Scientist: The target is a 4,5-dioxygenase from Bacteriovoracales: MKIKYYHFHLYYDPQNINVATKVSEKLSSIFDLEIGRLWNKPVGPHPVGSCQVTVPVELFEKVAAWFLENRNGIDIFIHPITGDNIADHRDYIMWIGKSYKLHTNFFT

The starting nanobody, numbered sequentially along its chain: QVQLQESGGGLVQAGGSLRLSCAVSGILVSKLAMYWYRQAPGKQRELVAIITRRGLILYADSAKGRFTISRDNTKNTVYLQMDNLKPEDTAVYYCNAFIKEDRYWGQGTQVTVSS

Backbone model:
């Protein structure tokens, strides 16, 4: 199974969406990444508000290290994209900060 | 010239412990984010742990609670302490760093956990 790219998800409650916005803006000023909409409520498997960042395999280490130092309290859910959605959200996951229980029923 | 060299691998029974070392030469380890990876036969190389320049740490879920990454600046070495080892931890373990956009890998050290 080959990793095609990674998803990093910024997780935040509604009162912290402005912090998440600033983190995502600083990220985009440093890295050329696809950064999604900042949702202010749960969507899909994500139990809180979230923002998806798509990270190429060659940038994974730099982006992960950047979030460790610059996430400013925003929790980060990281998983690969391999073509197996269930495994990608269950077996190969990483968390920076608090971890959450995903709504994985969306994959079944 | 920058070099990374892993050591400390070997054969250990399930439940045992090993301490891996990544000796760094040619640059101060305090200036690097350092990464541990592992690759089991027939599997893709996977991240185990990160330690940043400022000492912030990420673990893969499979390592969390059992493995500890640390750095000793006086010995210019990064460590991976592996406790409560399981047969599924059997792999070649590699350390990795980026320097000026270039990725550097060590040669790897074999860890084998028997049941």
């Amino acid at each position: 199974m080959k990793i095609k790219y990674y998803h990093f998800h910024l997780y935040y409650d509604p009162q912290n969406i402005n912090v998440a916005t600033k983190v995502s803006e600083k990220l985009s000023s440093i890295f050329d990444l696809e950064i999604g909409r900042l949702w202010n409520k749960p969507v899909g498997p994500h139990p809180v508000g979230s923002c998806q960042v798509t990270v190429p395999v060659e940038l994974f280490e730099k982006v992960a290290a950047w979030f460790l130092e610059n996430r400013n309290g925003i929790d980060i859910f990281i998983h690969p994209i391999t073509g197996d959605n269930i495994a990608d959200h269950r077996d190969y996951i990483m968390w920076i900060g608090k971890s959450y229980k995903l709504h994985t029923n969306f994959f079944t | 010239q920058v070099q990374l060299q892993e050591s400390g691998g070997g054969l250990v029974q399930a439940g045992g412990s090993l301490r891996l070392s990544c000796a760094v030469s040619g640059i101060l380890v305090s200036k690097l984010a350092m990464y541990w990876y592992r690759q089991a036969p027939g599997k893709q190389r996977e991240l185990v742990a990160i330690i940043t320049r400022r000492g912030l740490i990420l673990y893969a879920d499979s390592a969390k609670g059992r493995f500890t990454i640390s750095r000793d600046n006086t010995k210019n070495t990064v460590y991976l302490q592996m406790d409560n080892l399981k047969p599924e931890d059997t792999a070649v373990y590699y350390c990795n760093a980026f320097i000026k956009e270039d990725r550097y890998w060590g040669q790897g050290t074999q860890v084998t956990v028997s049941s």

Colleague: All structures and outcomes here come from computation, not from measurement.

Scientist: Choose one label for I50W with T52R: beneficial, detrimental or neutral.

Colleague: Strongly detrimental, by prediction. In the binder's CDR2, Ile50 rests on the target's Leu68, while Thr52 fits against Ala65, Leu68 and Glu69 and hydrogen-bonds to that glutamate. The variant has no reliable placement. Two bulky side chains may crowd this helix, but their effects can't be separated.

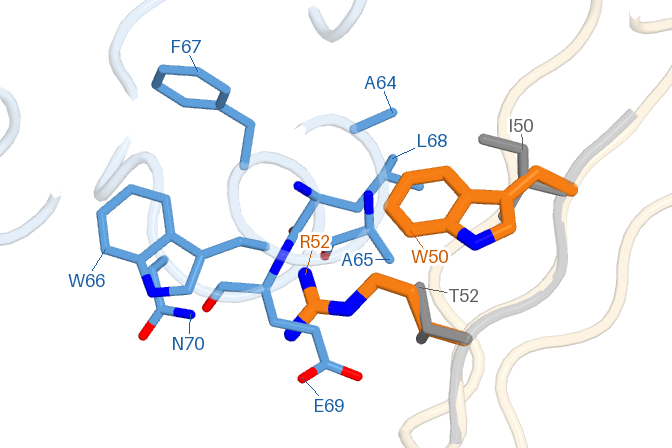
I50W and T52R on the earlier pose near target Ala65, Leu68 and Glu69, with old side chains gray, new ones orange and target residues blue. The close-ups each come from a single predicted structure, whose polar contacts are dashed; the description keeps to bonds found in a majority of the models.

Scientist: Is T52Y with L58W a downgrade from the incumbent, our best design so far?

Colleague: Yes, a large predicted downgrade. The binder's Leu58, also in CDR2, normally covers a hydrophobic patch of target Leu68, Met94 and Ile96. With large rings at both positions, no convincing complex emerges. Tryptophan suits greasy surfaces, so size seems a likelier problem than polarity.

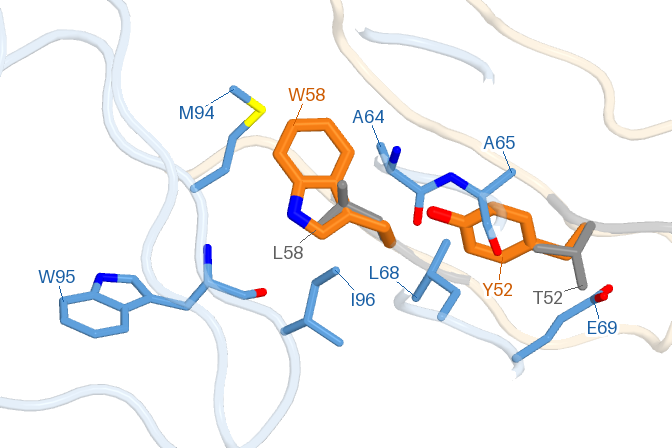
T52Y and L58W on the earlier pose, near target Ala65, Leu68, Met94 and Ile96.

Scientist: Does A33F with I99R improve binding, or is it a liability?

Colleague: It's a serious predicted liability. The binder's Ala33 in CDR1 only grazes target Ala65, and Ile99 in CDR3 has no consistent partner, yet the variant's docking becomes uncertain. Phenylalanine may not fit where alanine does, though these sparse contacts settle little.

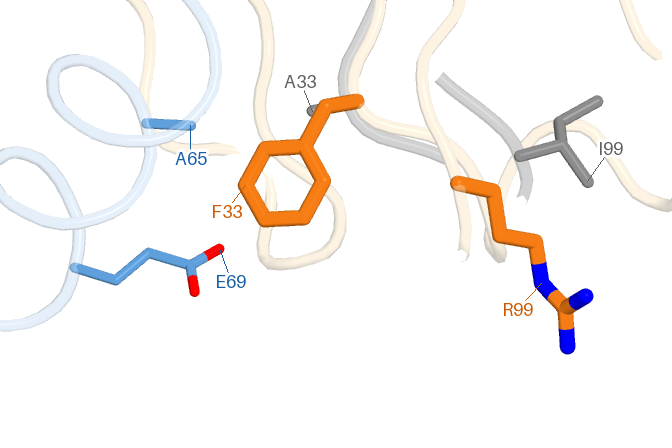
A33F and I99R on the earlier pose, with target Ala65 and Glu69.

Scientist: Would the binder hold on more firmly with Y35F and F98Y?

Colleague: Yes, more firmly in the model, and this becomes the incumbent. In CDR1, Phe35 still lies against target Glu61 but gives up tyrosine's hydrogen bond to its backbone. In CDR3, Tyr98 keeps phenylalanine's packing on target Glu61 and Lys62 and adds a hydrogen bond to the lysine. Both rings remain while a hydroxyl changes places; this pair alone can't tell us which change helps.

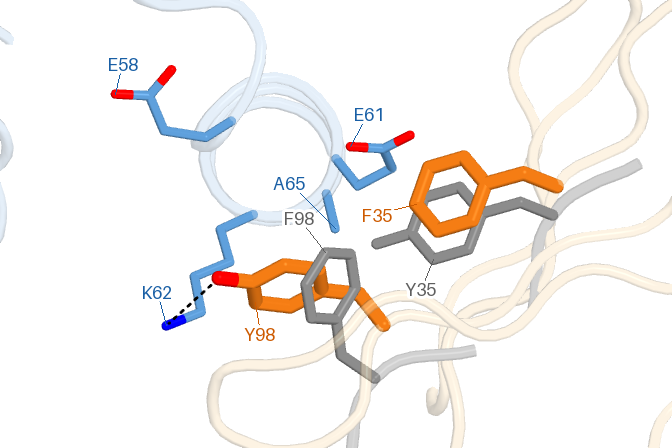
Y35F and F98Y beside target Glu61 and Lys62.

Scientist: Would I57Y disrupt binding?

Colleague: Yes, predicted binding is weaker. This CDR2 position merely brushes target Leu68 with either side chain, and the binder's framework Gln44 even gains a hydrogen bond to the backbone of target Ile3. The contacts don't explain the decline.

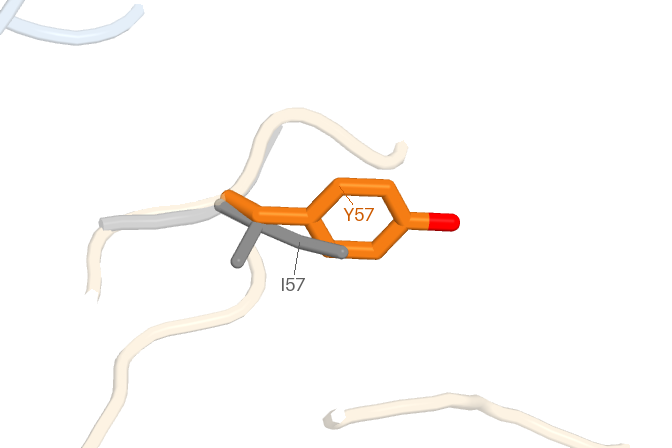
I57Y, with no target residue close enough to draw.

Scientist: Which label fits T52I with R103N?

Colleague: Detrimental, and heavily so in the prediction. The incumbent's Arg103 in CDR3 forms a salt bridge with target Glu61, packs against Val57 and Glu58, and hydrogen-bonds to Val57's backbone. Asparagine lacks that charge and reach, while isoleucine lacks Thr52's hydroxyl. No dependable pose remains, and either loss could be responsible.

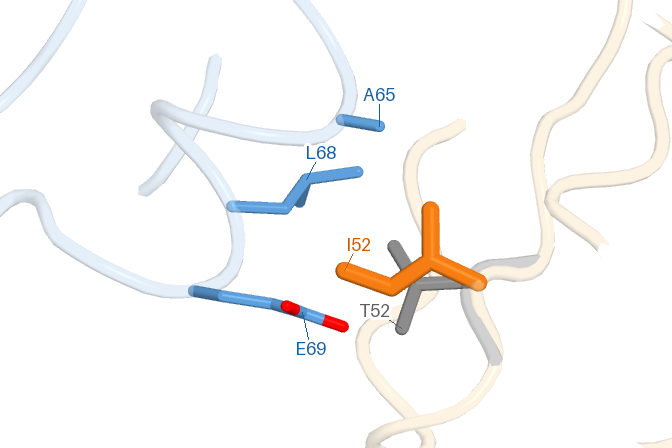
T52I on the earlier pose, facing target Ala65, Leu68 and Glu69.

Scientist: Should F35M count as a downgrade?

Colleague: Yes, a steep one as computed. Methionine still meets target Glu61, but the binder's Thr52 loses hold of Glu69, and its framework Leu47 leaves Met94. Perhaps a rigid ring braces the wider interface in a way a flexible chain cannot.

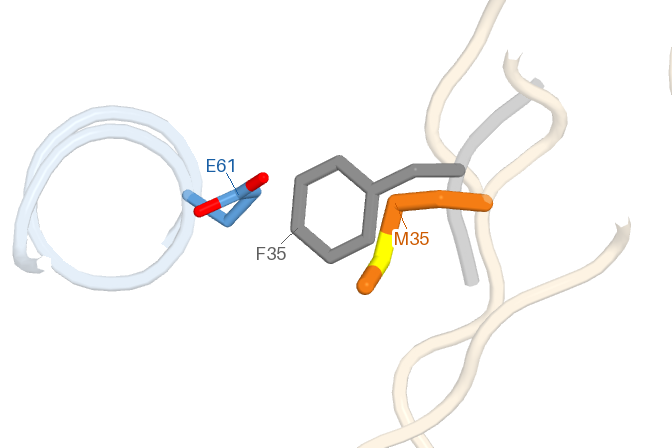
F35M next to target Glu61.

Scientist: Is Y98F an improvement or a liability?

Colleague: A predicted liability. The ring still packs on target Glu61 and Lys62, but the hydrogen bond to Lys62 goes, as does a contact between the binder's framework Glu46 and target Tyr92. This reversal isolates the hydroxyl, suggesting that Tyr98 contributes to the earlier gain.

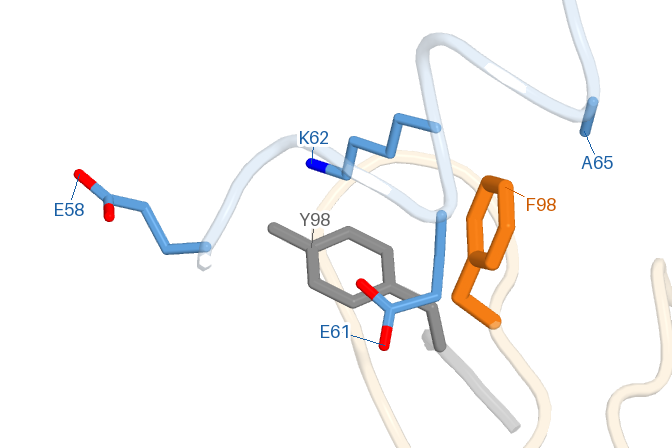
Y98F beside target Glu61 and Lys62.

Scientist: Would F35L with I57F give a firmer hold?

Colleague: No, the modelled hold is looser. Leu35 no longer reliably reaches target Glu61, and Phe57 just skims Leu68, as isoleucine does. The binder's Arg54 gains a salt bridge to target Glu69, but Thr52 loses its hydrogen bond there, Ile50 leaves Leu68, and Gln44 stops packing on Ile3. One new charge pair apparently can't offset the poorer fit.

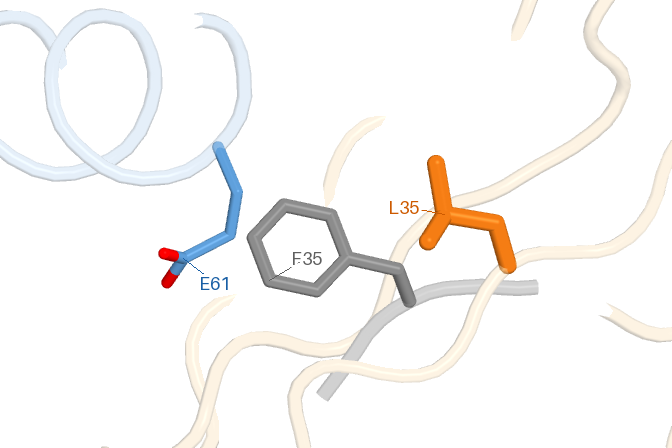
F35L near target Glu61.

Scientist: Would Y59M with K100W disrupt binding?

Colleague: No, predicted binding looks about the same, and the incumbent stays. Position 59 in CDR2 has no lasting target contact either way. Position 100 in CDR3 hydrogen-bonds to target Lys62 through its own backbone, which tryptophan does as well as lysine. That probably explains the tolerance, although the binder's Gln44 loses its packing on target Ile3.

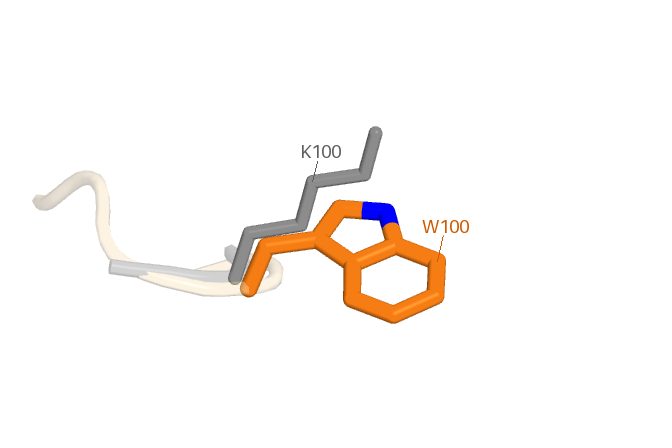
K100W, with no target residue near enough to show.

Scientist: How would you label T52L alone?

Colleague: Severely detrimental, according to the prediction, with no trustworthy pose. Leucine is larger than threonine and cannot hydrogen-bond to target Glu69. Arginine, tyrosine and isoleucine also appear here in much poorer designs, but this substitution stands alone. I infer that this spot on the helix favors something both small and polar.

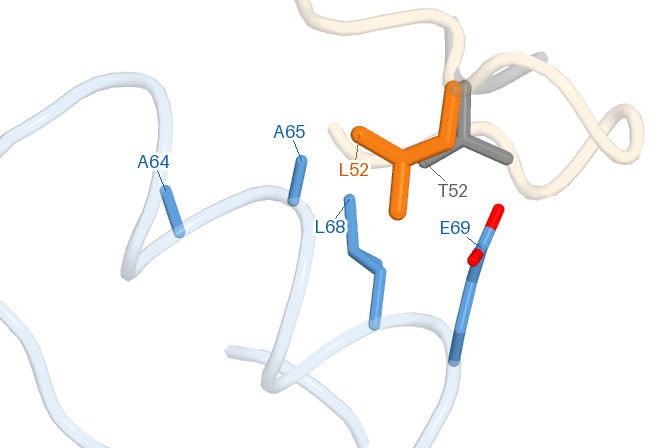
T52L on the earlier pose, against target Ala65, Leu68 and Glu69.

Scientist: Is Y98P with R103P a downgrade?

Colleague: Yes, a major predicted downgrade. The binder shifts: Pro98 trades target Glu61 and Lys62 for Tyr6 and Phe60, and Pro103 lands on Met1, Ile3 and Tyr92. The salt bridge to Glu61 is gone, along with the backbone hydrogen bond between the binder's Asp61 and target Ile93. Prolines remove both polar side chains and may also distort CDR3.

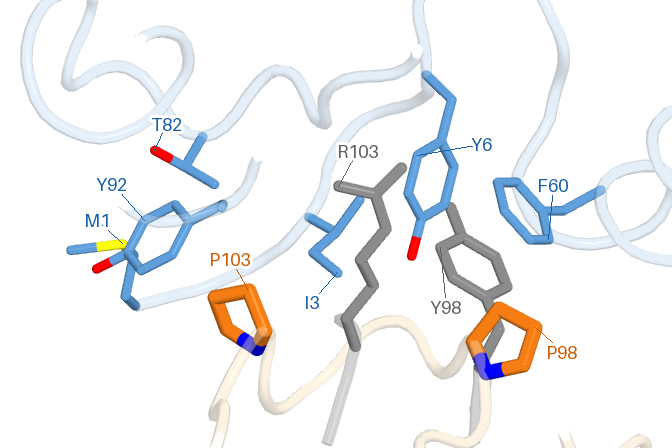
Y98P and R103P, with the old binder laid onto the new pose near target Met1, Ile3, Tyr6, Phe60 and Tyr92.

Scientist: Does R103Q help binding or hurt it?

Colleague: It hurts predicted binding badly. Glutamine hydrogen-bonds to target Glu61 but loses the salt bridge and the contacts with Val57 and Glu58; the binder's Glu46 also leaves target Tyr92. A neutral hydrogen bond seems a poor replacement for arginine's charge and length on this acidic stretch.

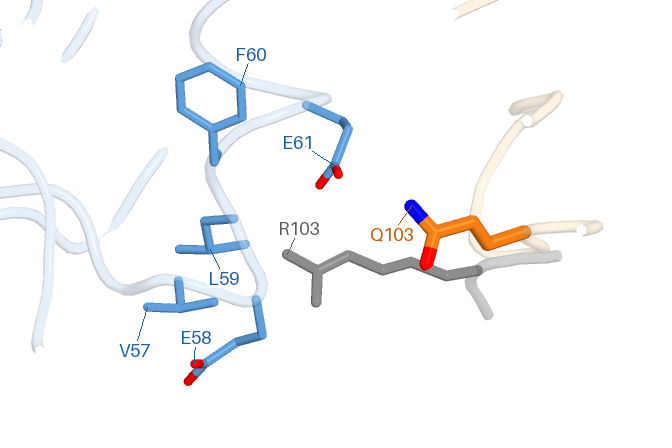
R103Q beside target Val57, Glu58 and Glu61.

Scientist: Would the binder grip more firmly with F35L by itself?

Colleague: No, much less firmly in the model. Leucine touches target Glu61 this time, but the binder's Glu46 and Leu58 lose target Tyr92 and Ile96, respectively. As with methionine, hydrophobicity without a ring appears insufficient. The contacts don't show why the drop is milder when I57F accompanies it.

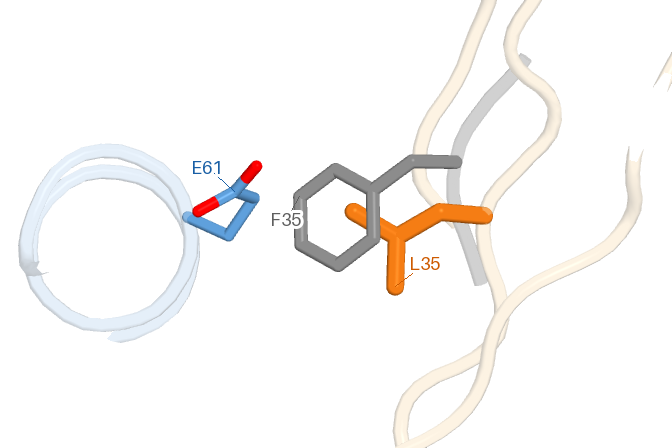
F35L against target Glu61.

Scientist: Would Y98S disrupt binding?

Colleague: Yes, it is expected to weaken binding. Serine has a hydroxyl but scarcely reaches target Glu61 or Lys62. Taken with Y98F, this suggests the position benefits from both a ring for packing and a hydroxyl held far enough out to meet the lysine.

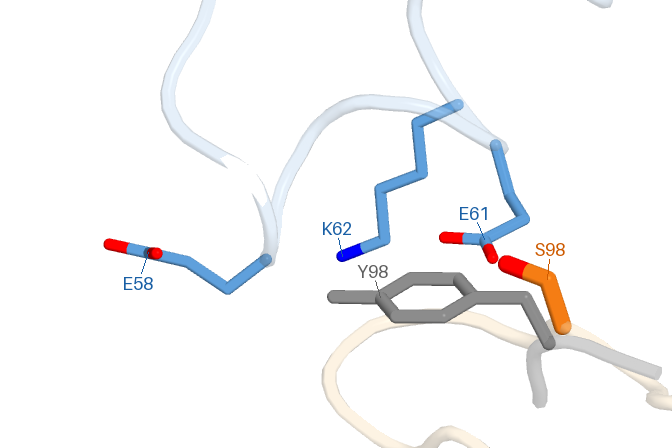
Y98S near target Glu58, Glu61 and Lys62.

Scientist: What label goes on L56G with L58V?

Colleague: Detrimental, by a wide computed margin. In CDR2, Gly56 gives up leucine's packing on target Leu68 and Glu69, while Val58 keeps Leu68 but loses Met94 and Ile96. The binder also changes position. Trimming both leucines probably leaves too little to cover the hydrophobic patch.

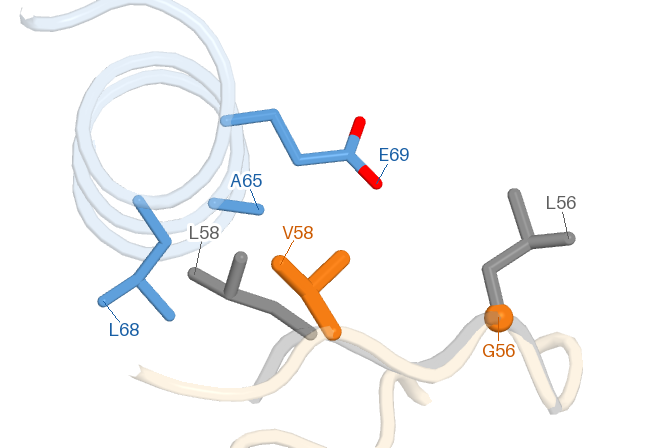
L56G and L58V, with the old binder laid onto the new pose by target Ala65, Leu68 and Glu69.

Scientist: Should we consider R54K with Y98F a downgrade?

Colleague: Yes, a large one by prediction. In CDR2, lysine keeps the positive charge but not arginine's packing on target Glu69, which the binder's Thr52 also stops packing against. Phe98 moves from target Glu61 and Lys62 to Val57 and Phe60. Y98F alone costs less, so R54K seems to add harm, at least in this combination.

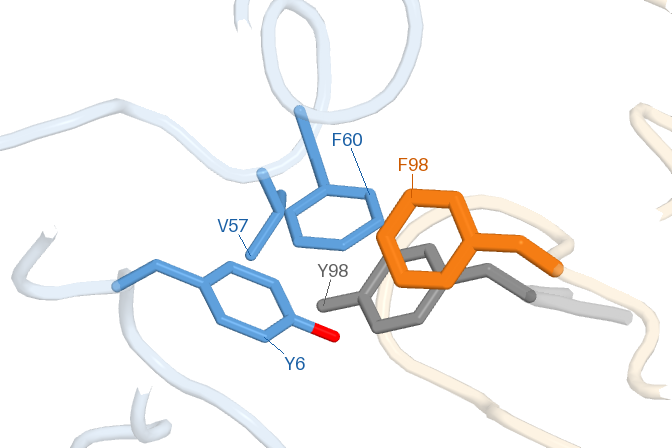
Y98F, with the old binder laid onto the new pose near target Tyr6, Val57 and Phe60.

Scientist: Does N96L improve binding, or is it a liability?

Colleague: It improves predicted binding and becomes the incumbent. At the base of CDR3, asparagine hardly meets target Glu61, whereas leucine packs against it. The binder also gains hydrogen bonds from Gln44 to the backbone of target Ile3 and from Arg54's backbone to target Glu69. Glutamate has a nonpolar stem beneath its charged tip, which may be what leucine exploits.

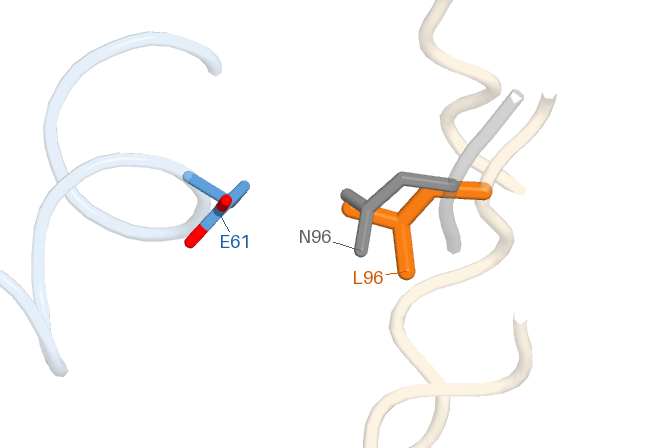
N96L beside target Glu61.

Scientist: Would A33D with F35N hold the target more firmly?

Colleague: No, far less firmly as modelled, and the binder finds no credible placement. In CDR1, aspartate replaces the alanine near target Ala65, bringing negative charge toward an already acidic helix, while asparagine removes the ring on Glu61. Either could be to blame.

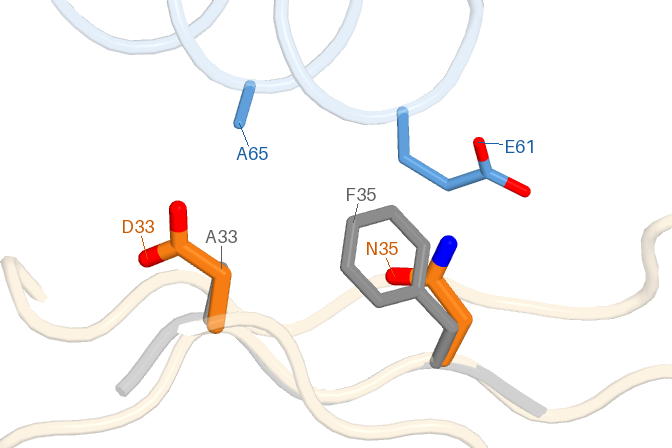
A33D and F35N on the earlier pose, near target Glu61 and Ala65.

Scientist: Which design comes out best overall?

Colleague: The one carrying Y35F, F98Y and N96L, predicted to be far better than the start, with a confidently modelled interface: QVQLQESGGGLVQAGGSLRLSCAVSGILVSKLAMFWYRQAPGKQRELVAIITRRGLILYADSAKGRFTISRDNTKNTVYLQMDNLKPEDTAVYYCLAYIKEDRYWGQGTQVTVSS

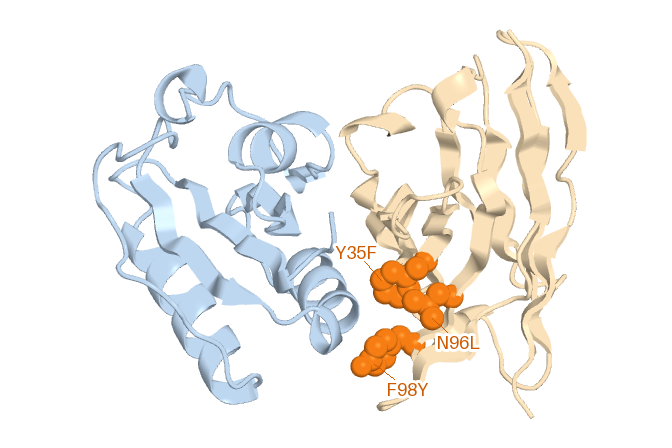
The final complex, with the target pale blue, the binder pale orange and side chains differing from the start as orange spheres.

Scientist: So what does this target want from a binder?

Colleague: The predictions favor surrounding target Glu61 with both packing and polar partners: an aromatic ring at binder position 35, leucine at 96, a hydrogen bond from framework Tyr37 and a long, positive arginine at 103. Tyrosine is preferred at 98, though its hydrogen bond to target Lys62 is absent from the final model, where the binder's Glu101 retains a salt bridge to that lysine.

Further along the helix, they favor small, polar Thr52 and Arg54 against target Glu69. The binder's Leu47, Ile50, Leu56 and Leu58 supply medium-sized hydrophobic cover for target Phe60, Leu68, Met94 and Ile96, while its framework Gln44, Glu46 and Asp61 hold the neighboring loops. Positions 59 and 100 appear more forgiving.

The predictions argue against enlarging Thr52, removing the ring at 35, neutralizing Arg103, shrinking the CDR2 leucines together or putting prolines at 98 and 103. Aromatics at 57 and bulk or negative charge at 33 also look unpromising, though the changes at 33 appear only in pairs.